The target is an allene oxide cyclase barrel-like domain-containing protein from Streptomyces.

Target sequence: MSKVTNSGTGDTSGLPELSILDGRHRLAVHGLTIHQDSFTIRYTITPPLPGGDDEASILLFLEAEDDLGRTYSDWGGAFGRSPDGTHTDGSITGQPAVAAGAGEIRARITFLRDGEEFPYALTLPLP

Starting nanobody, numbered sequentially along the chain: QVQLVESGGGLVQPGGSLRLSCAASGFSFEDSGRKNIGWFRQAPGQGLEAVAAIFGDGGSTYYADSVKGRFTISRDNSKNTLYLQMNSLRAEDTAVYYCAAVTYYGGRLMFYLDYWGQGTLVTVSS

Predicted complex (target, then binder):
């Protein structure tokens, strides 16, 4: 299922959950993992995003800052259907390393579909 | 069912070589919207790292700085297979490697899989 180690957020209750893409899907954040040089947001989308040959591209990109006013660049990510096909599992990574003393990441995740942007705001507490 | 299945990982000493394969089934690279394909990896305790990608039928390529000059991506459309030749392997290359369709926009790569599979494990250890 998840390809990212959950570093101190073993319970995902209370993490953001959003109606997305004109209300057709629900995005739920399941973790924020802090790495030496980056951080990764893990999420699910239910029902799964469209796939196969007739859905050529959906792009997710990240804009992020912390409560200390530092900004983080989108590094990219990956997403795909769960092995049982019931949802999309995904992750997206921001760089550089999370600043010492930061208490939260303020993220904007934008879906780009057929040239149309769907931005969504999230606030993720840091451990 | 559309699938990309990775193989070719294993245990290798530093300085060694491996070739990874990614076999596509249920679609053709030439006949689908999946003309941009690449490799990403995840080391223990690390985020995702894009490794290499090959774009369109003409073969524009991307390589992460960490692998330039050591890794070569290629594609054999007649076998519907993507390859990653990995030479001069280092301990830092230890990771699970995945292949997936990819979109490139604004200097970033987003990989999308038909479903999350196991990947193929490369371990570089002396």
């Amino acid at each position: 299922m998840s390809k990212v180690t959950n570093s101190g957020t073993g319970d995902t209750s209370g993490l953001p959950e959003l109606s997305i893409l004109d209300g057709r899907h629900r995005l739920a954040v399941h973790g924020l993992t802090i790495h030496q040089d980056s951080f990764t947001i893990r999420y699910t989308i239910t029902p799964p995003l469209p796939g196969g040959d007739d859905e050529a591209s959906i792009l997710l990109f990240l804009e992020a800052e912390d409560d200390l006013g530092r900004t983080y660049s989108d590094w990219g990510g990956a997403f795909g259907r769960s092995p049982d096909g019931t949802h999309t599992d995904g992750s997206i990574t921001g760089q550089p390393a999370v600043a010492a003393g930061a208490g939260e990441i303020r993220a904007r995740i934008t879906f780009l579909r057929d040239g149309e942007e769907f931005p969504y705001a999230l606030t993720l507490p840091l451990p | 069912q559309v699938q990309l299945v990775e193989s070719g990982g294993g245990l290798v000493q530093p300085g060694g070589s491996l070739r990874l394969s990614c076999a596509a089934s249920g679609f053709s690279f030439e006949d689908s919207g999946r003309k941009n394909i690449g490799w990403f990896r995840q080391a223990p305790g690390q985020g995702l790292e894009a490794v290499a990608a090959i774009f369109g039928d003409g073969g524009s390529t991307y390589y992460a700085d960490s692998v330039k000059g050591r890794f070569t991506i290629s594609r054999d459309n007649s076998k519907n297979t993507l390859y990653l030749q990995m030479n001069s392997l280092r301990a830092e290359d230890t990771a699970v490697y995945y292949c997936a369709a990819v979109t490139y926009y604004g200097g970033r790569l987003m990989f999308y899989l038909d479903y999350w599979g196991q990947g193929t494990l490369v371990t570089v250890s002396s």

All structures and binding outcomes here are computed, not measured.

The first step makes two swaps in the binder's CDR3 loop, Phe111Trp and Tyr112Leu, and the predicted effect on binding is strongly unfavorable. Originally, Phe111 pairs its backbone with target Gly77 and Phe79 and rests on Ala78, while binder Tyr112 lies against target Phe79. The variant cannot be placed reliably, so contacts offer no explanation. The starting design remains the incumbent, the best so far.

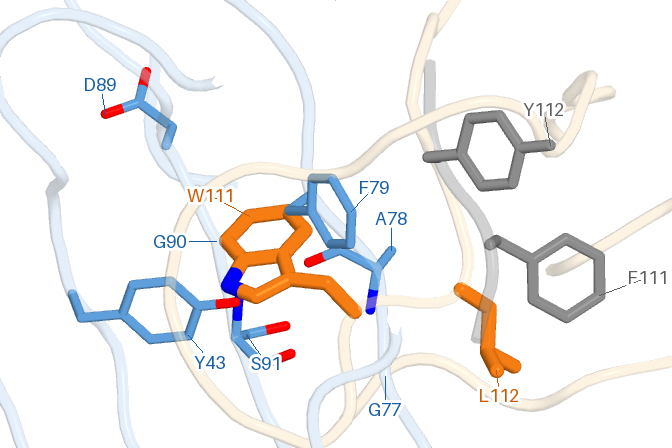
Phe111Trp and Tyr112Leu are overlaid on the earlier pose near target Gly77, Ala78 and Phe79, with old side chains gray, new ones orange and target residues blue. In every panel, a dashed line is a polar contact in that particular model; the text follows the consensus of the predictions, so the two can differ.

The next step combines Tyr112Leu with Asp114Leu. Against the incumbent, this variant loses heavily on predicted affinity. Binder Asp114 only grazes target Gly52 and Arg81, and leucine replaces its charge with a hydrophobic group. With no dependable binding position to inspect, neither swap can be singled out, and both are dropped.

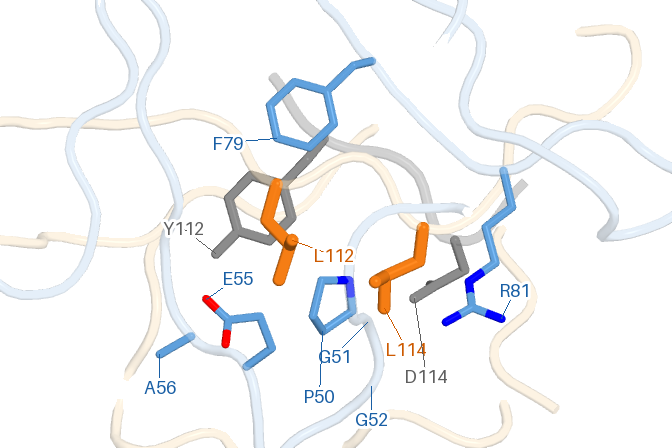
Tyr112Leu and Asp114Leu are overlaid on the earlier pose near target Gly52, Phe79 and Arg81.

Introduced alone, Tyr115Asp is a large setback for modelled binding. The CDR3 tyrosine lies against target Arg81 and Pro83, and the variant has no clear placement. Although aspartate might seem a natural partner for arginine, the ring's broad surface probably matters more, and Tyr115 stays.

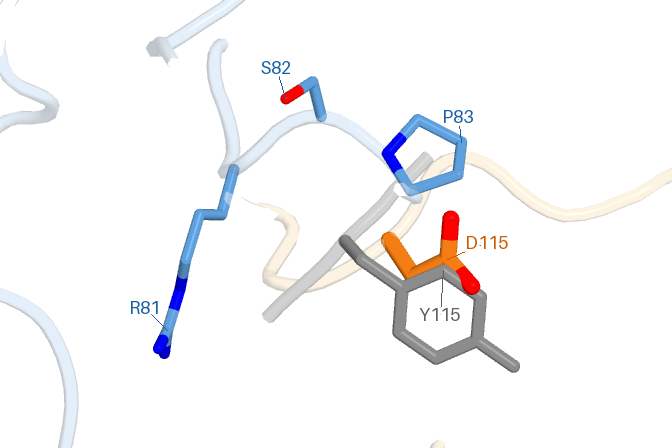
Tyr115Asp is shown beside target Arg81, Ser82 and Pro83.

Next to the incumbent, a variant with Leu109Ser and Tyr112Leu is predicted to bind better. Ser109 keeps the backbone hydrogen bond to target Gly77, and binder Leu112 still meets target Phe79, but the nanobody shifts. In its framework, Gly45, Leu48 and Trp116 gain hydrogen bonds to target Arg42, Ser91 and Arg81, respectively, while framework contacts with target His35 and Trp75 disappear. Because Tyr112Leu also occurs in two losing variants, its value may depend on its neighbors. Both swaps carry forward.

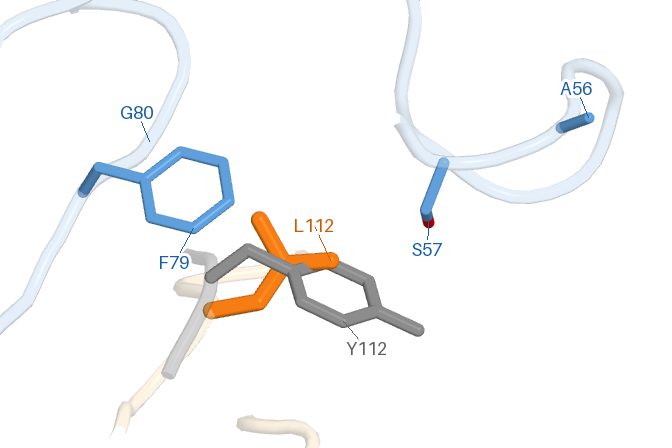
Tyr112Leu is shown beside target Ser57, Phe79 and Gly80.

In CDR1, Glu30Ala with Lys35Leu is computed to be highly unfavorable. Neither original residue touches the target consistently, yet the variant's placement becomes uncertain. The contacts do not explain this, though an effect on loop shape is possible. The incumbent stands.

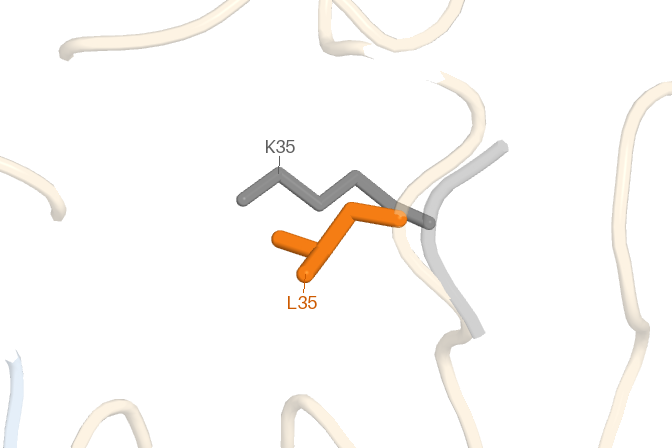
Lys35Leu is overlaid on the earlier pose, with no target residue near enough to draw.

Against the incumbent, the Ser109Tyr and Leu112Asn variant loses substantially on predicted affinity. Ser109 shares a backbone hydrogen bond with target Gly77, whereas Tyr109 merely brushes target Gly76 and Gly77. Binder Asn112 still reaches target Phe79, but offers the ring a polar partner. Either change could be responsible, and neither is kept.

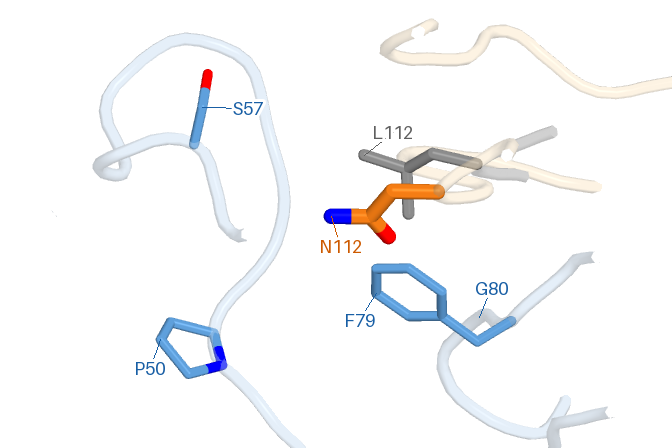
Leu112Asn is shown beside target Pro50, Ser57 and Phe79.

Introduced together, Met110Gln and Leu112Phe are a major setback for predicted binding. Met110 nestles among target Leu60, Gly77, Ala78, Phe79 and Ile92; glutamine instead hydrogen-bonds to the Leu60 backbone. Binder Phe112 retains target Phe79 and adds Gly51 and Gly52, while binder Phe111 leaves target Ala78. Putting an amide in a hydrophobic site is a plausible cause, though it is not tested alone. Both swaps are discarded.

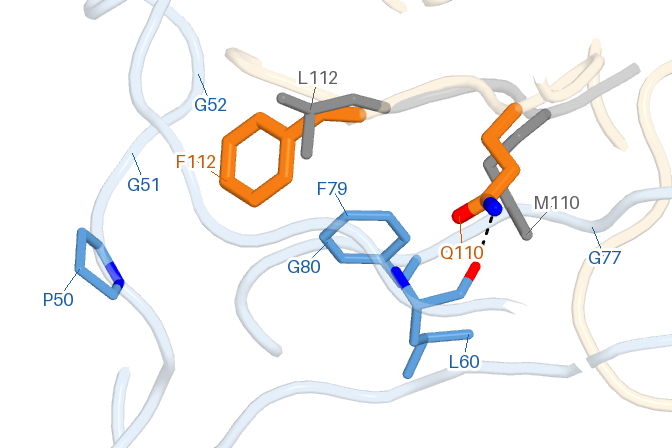
Met110Gln and Leu112Phe are shown among target Gly51, Gly52, Leu60 and Phe79.

Next to the incumbent, the Thr103Arg and Phe111Trp variant is expected to bind better. In CDR3, Thr103 has no lasting contact, but the longer arginine donates hydrogen bonds to the backbone of target Asp54 and Glu55, in an acidic loop that should suit its positive charge. Trp111 preserves the phenylalanine's contacts, and binder Asp114 and Tyr115 now engage target Gly52. The new contacts center on that loop, but the credit belongs to the pair, and both carry forward.

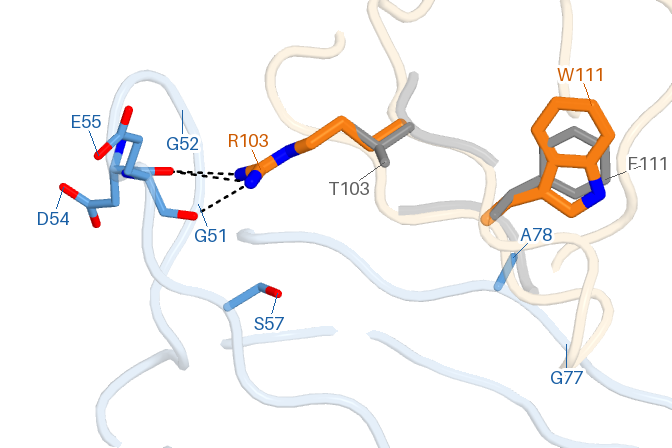
Thr103Arg and Phe111Trp are shown with target Asp54, Glu55, Gly77 and Ala78.

Pairing Tyr105Phe with Arg108Ala has essentially no effect on predicted binding. Phe105 loses the tyrosine's hydrogen bond to target Ser57 but stays against Leu59. Binder Ala108 gives up the arginine's contact with target Phe61 and only skims Asp74 and Gly76. These lost CDR3 interactions appear dispensable here, but the incumbent is retained.

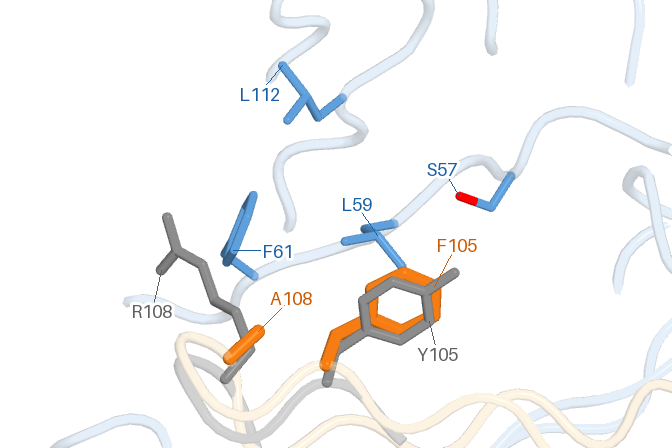
Tyr105Phe and Arg108Ala are shown with target Ser57, Leu59 and Phe61.

Ser109Leu and Leu112Tyr restore two starting residues. Against the incumbent, this variant loses badly on computed affinity. The incumbent contacts target Gly77 and Phe79 through these positions, whereas the variant has no reliable placement. The smaller pair seems to suit the remodelled interface and remains, although the individual contributions are unresolved.

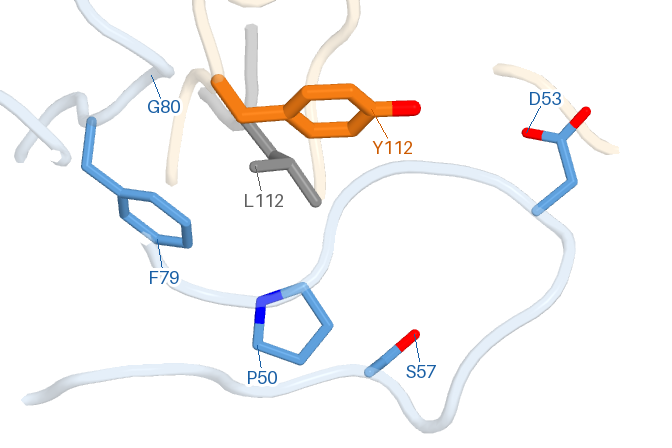
Leu112Tyr is shown beside target Pro50, Asp53 and Phe79.

Introduced by itself, Ser109Asn is an improvement for predicted binding. Asparagine maintains the backbone pairing with target Gly77 and adds a hydrogen bond to the backbone of Trp75. Its amide probably reaches a partner that serine's shorter side chain cannot. This gain belongs to a single swap, which joins the incumbent.

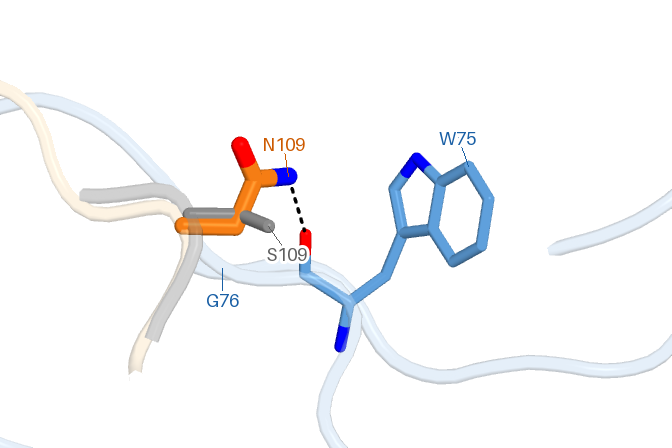
Ser109Asn is shown beside target Trp75 and Gly76.

Next to the incumbent, the Arg103His and Tyr115Asn variant is modelled to bind worse. His103 contacts target Gly52 and Asp53 in place of arginine's bonds to Asp54 and Glu55. Binder Tyr115, which by now rests on target Gly52 and hydrogen-bonds to Asp53, gives way to an asparagine with no stable partner. Binder Asp114 also loses contacts with target Gly52 and sits near the like-charged Asp53. A looser hold on this loop seems to outweigh some new packing elsewhere, and neither swap is kept.

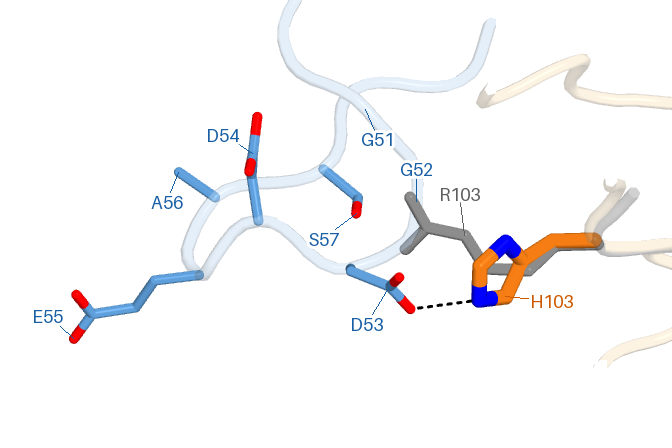
Arg103His is shown beside target Gly52, Asp53, Asp54 and Glu55.

For Arg103Ile with Arg108Lys, the prediction is strongly unfavorable. Isoleucine's side chain cannot reproduce the hydrogen bonds to target Asp54 and Glu55, and lysine replaces the arginine lying against target Phe61. The earlier tolerance of alanine at 108 casts suspicion on Arg103Ile, but there is no trustworthy bound structure to check. Both arginines stay.

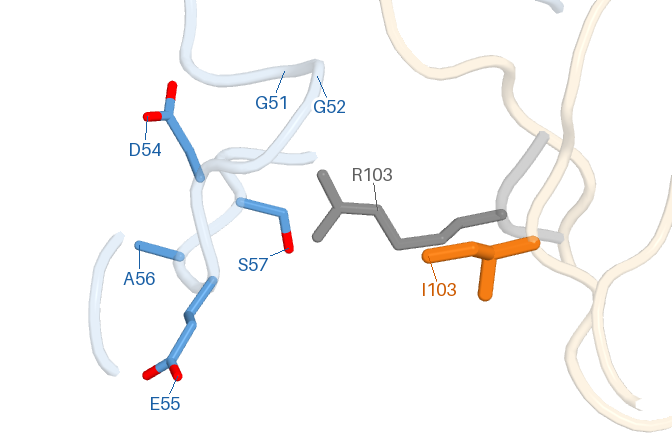
Arg103Ile is overlaid on the earlier pose near target Gly52, Asp54 and Glu55.

Against the incumbent, the Asn109Glu and Tyr115Leu variant loses by a wide margin on predicted affinity. Glutamate lacks the amide that bonds to target Trp75, and leucine lacks the hydroxyl available to target Asp53. Either loss might matter, but the variant's position is too uncertain to tell. The incumbent holds.

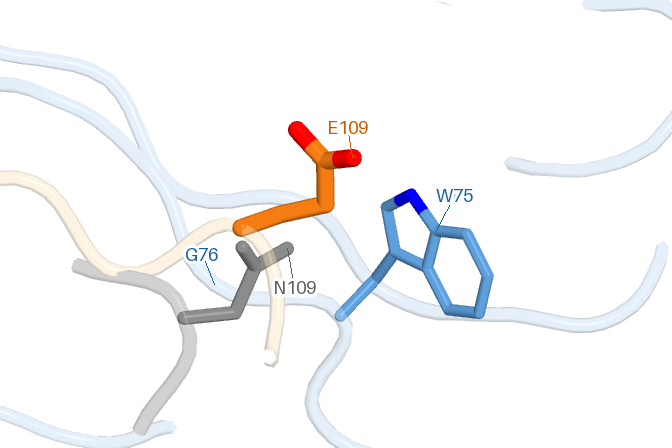
Asn109Glu is overlaid on the earlier pose near target Trp75 and Gly76.

Introduced into this binder, Tyr115His is a setback for predicted binding. Although aromatic and polar, histidine sustains none of tyrosine's contacts with target Gly52 and Asp53, and binder Asp114 loses its hydrogen bonds to target Gly52. Tyrosine's longer reach probably helps seat its neighbor too, and it is retained.

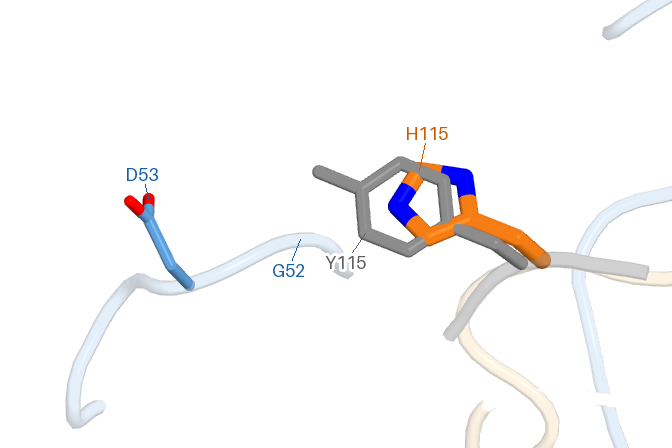
Tyr115His is shown beside target Gly52 and Asp53.

The best design overall carries Thr103Arg, Leu109Asn, Phe111Trp and Tyr112Leu. Its interface is modelled with confidence, and it is predicted to bind far better than the starting nanobody.

Final sequence: QVQLVESGGGLVQPGGSLRLSCAASGFSFEDSGRKNIGWFRQAPGQGLEAVAAIFGDGGSTYYADSVKGRFTISRDNSKNTLYLQMNSLRAEDTAVYYCAAVRYYGGRNMWLLDYWGQGTLVTVSS

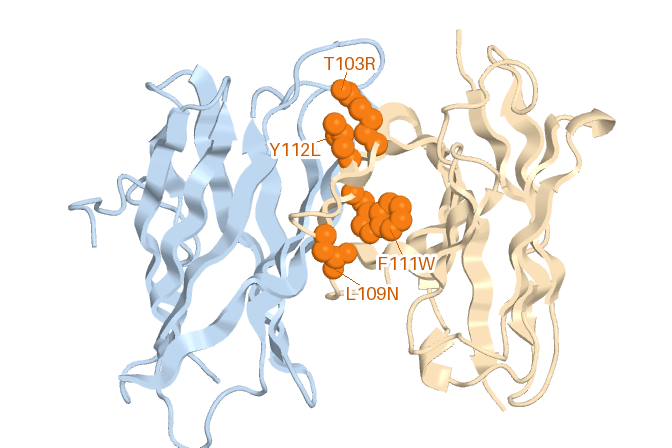
The final complex shows the target in pale blue and the binder in pale orange, with side chains that differ from the start as orange spheres.

The predictions favor a CDR3 that pairs its backbone with the target strand at Gly77 and Phe79, using binder positions 109, 111 and 113. Along this stretch they prefer a compact polar residue at 109, with asparagine the best tried. Hydrophobic Met110 fits among target Leu60, Phe79 and Ile92, an aromatic residue at binder 111 covers target Ala78, and binder Leu112 meets target Phe79. Framework Gly45, Leu48 and Trp116 add support.

They also favor a hold on the target loop from Gly52 to Glu55, supplied by the binder's long hydrogen-bond donors Arg103 and Tyr115, with Asp114 alongside. Binder positions 105 and 108 appear more forgiving. The clearest thing to avoid is replacing Tyr115. On the less certain evidence of paired swaps, the predictions also disfavor bulky or acidic residues at 109, polar amides at 110 or 112, shorter side chains at 103, and removing the CDR1 charges at 30 and 35 together.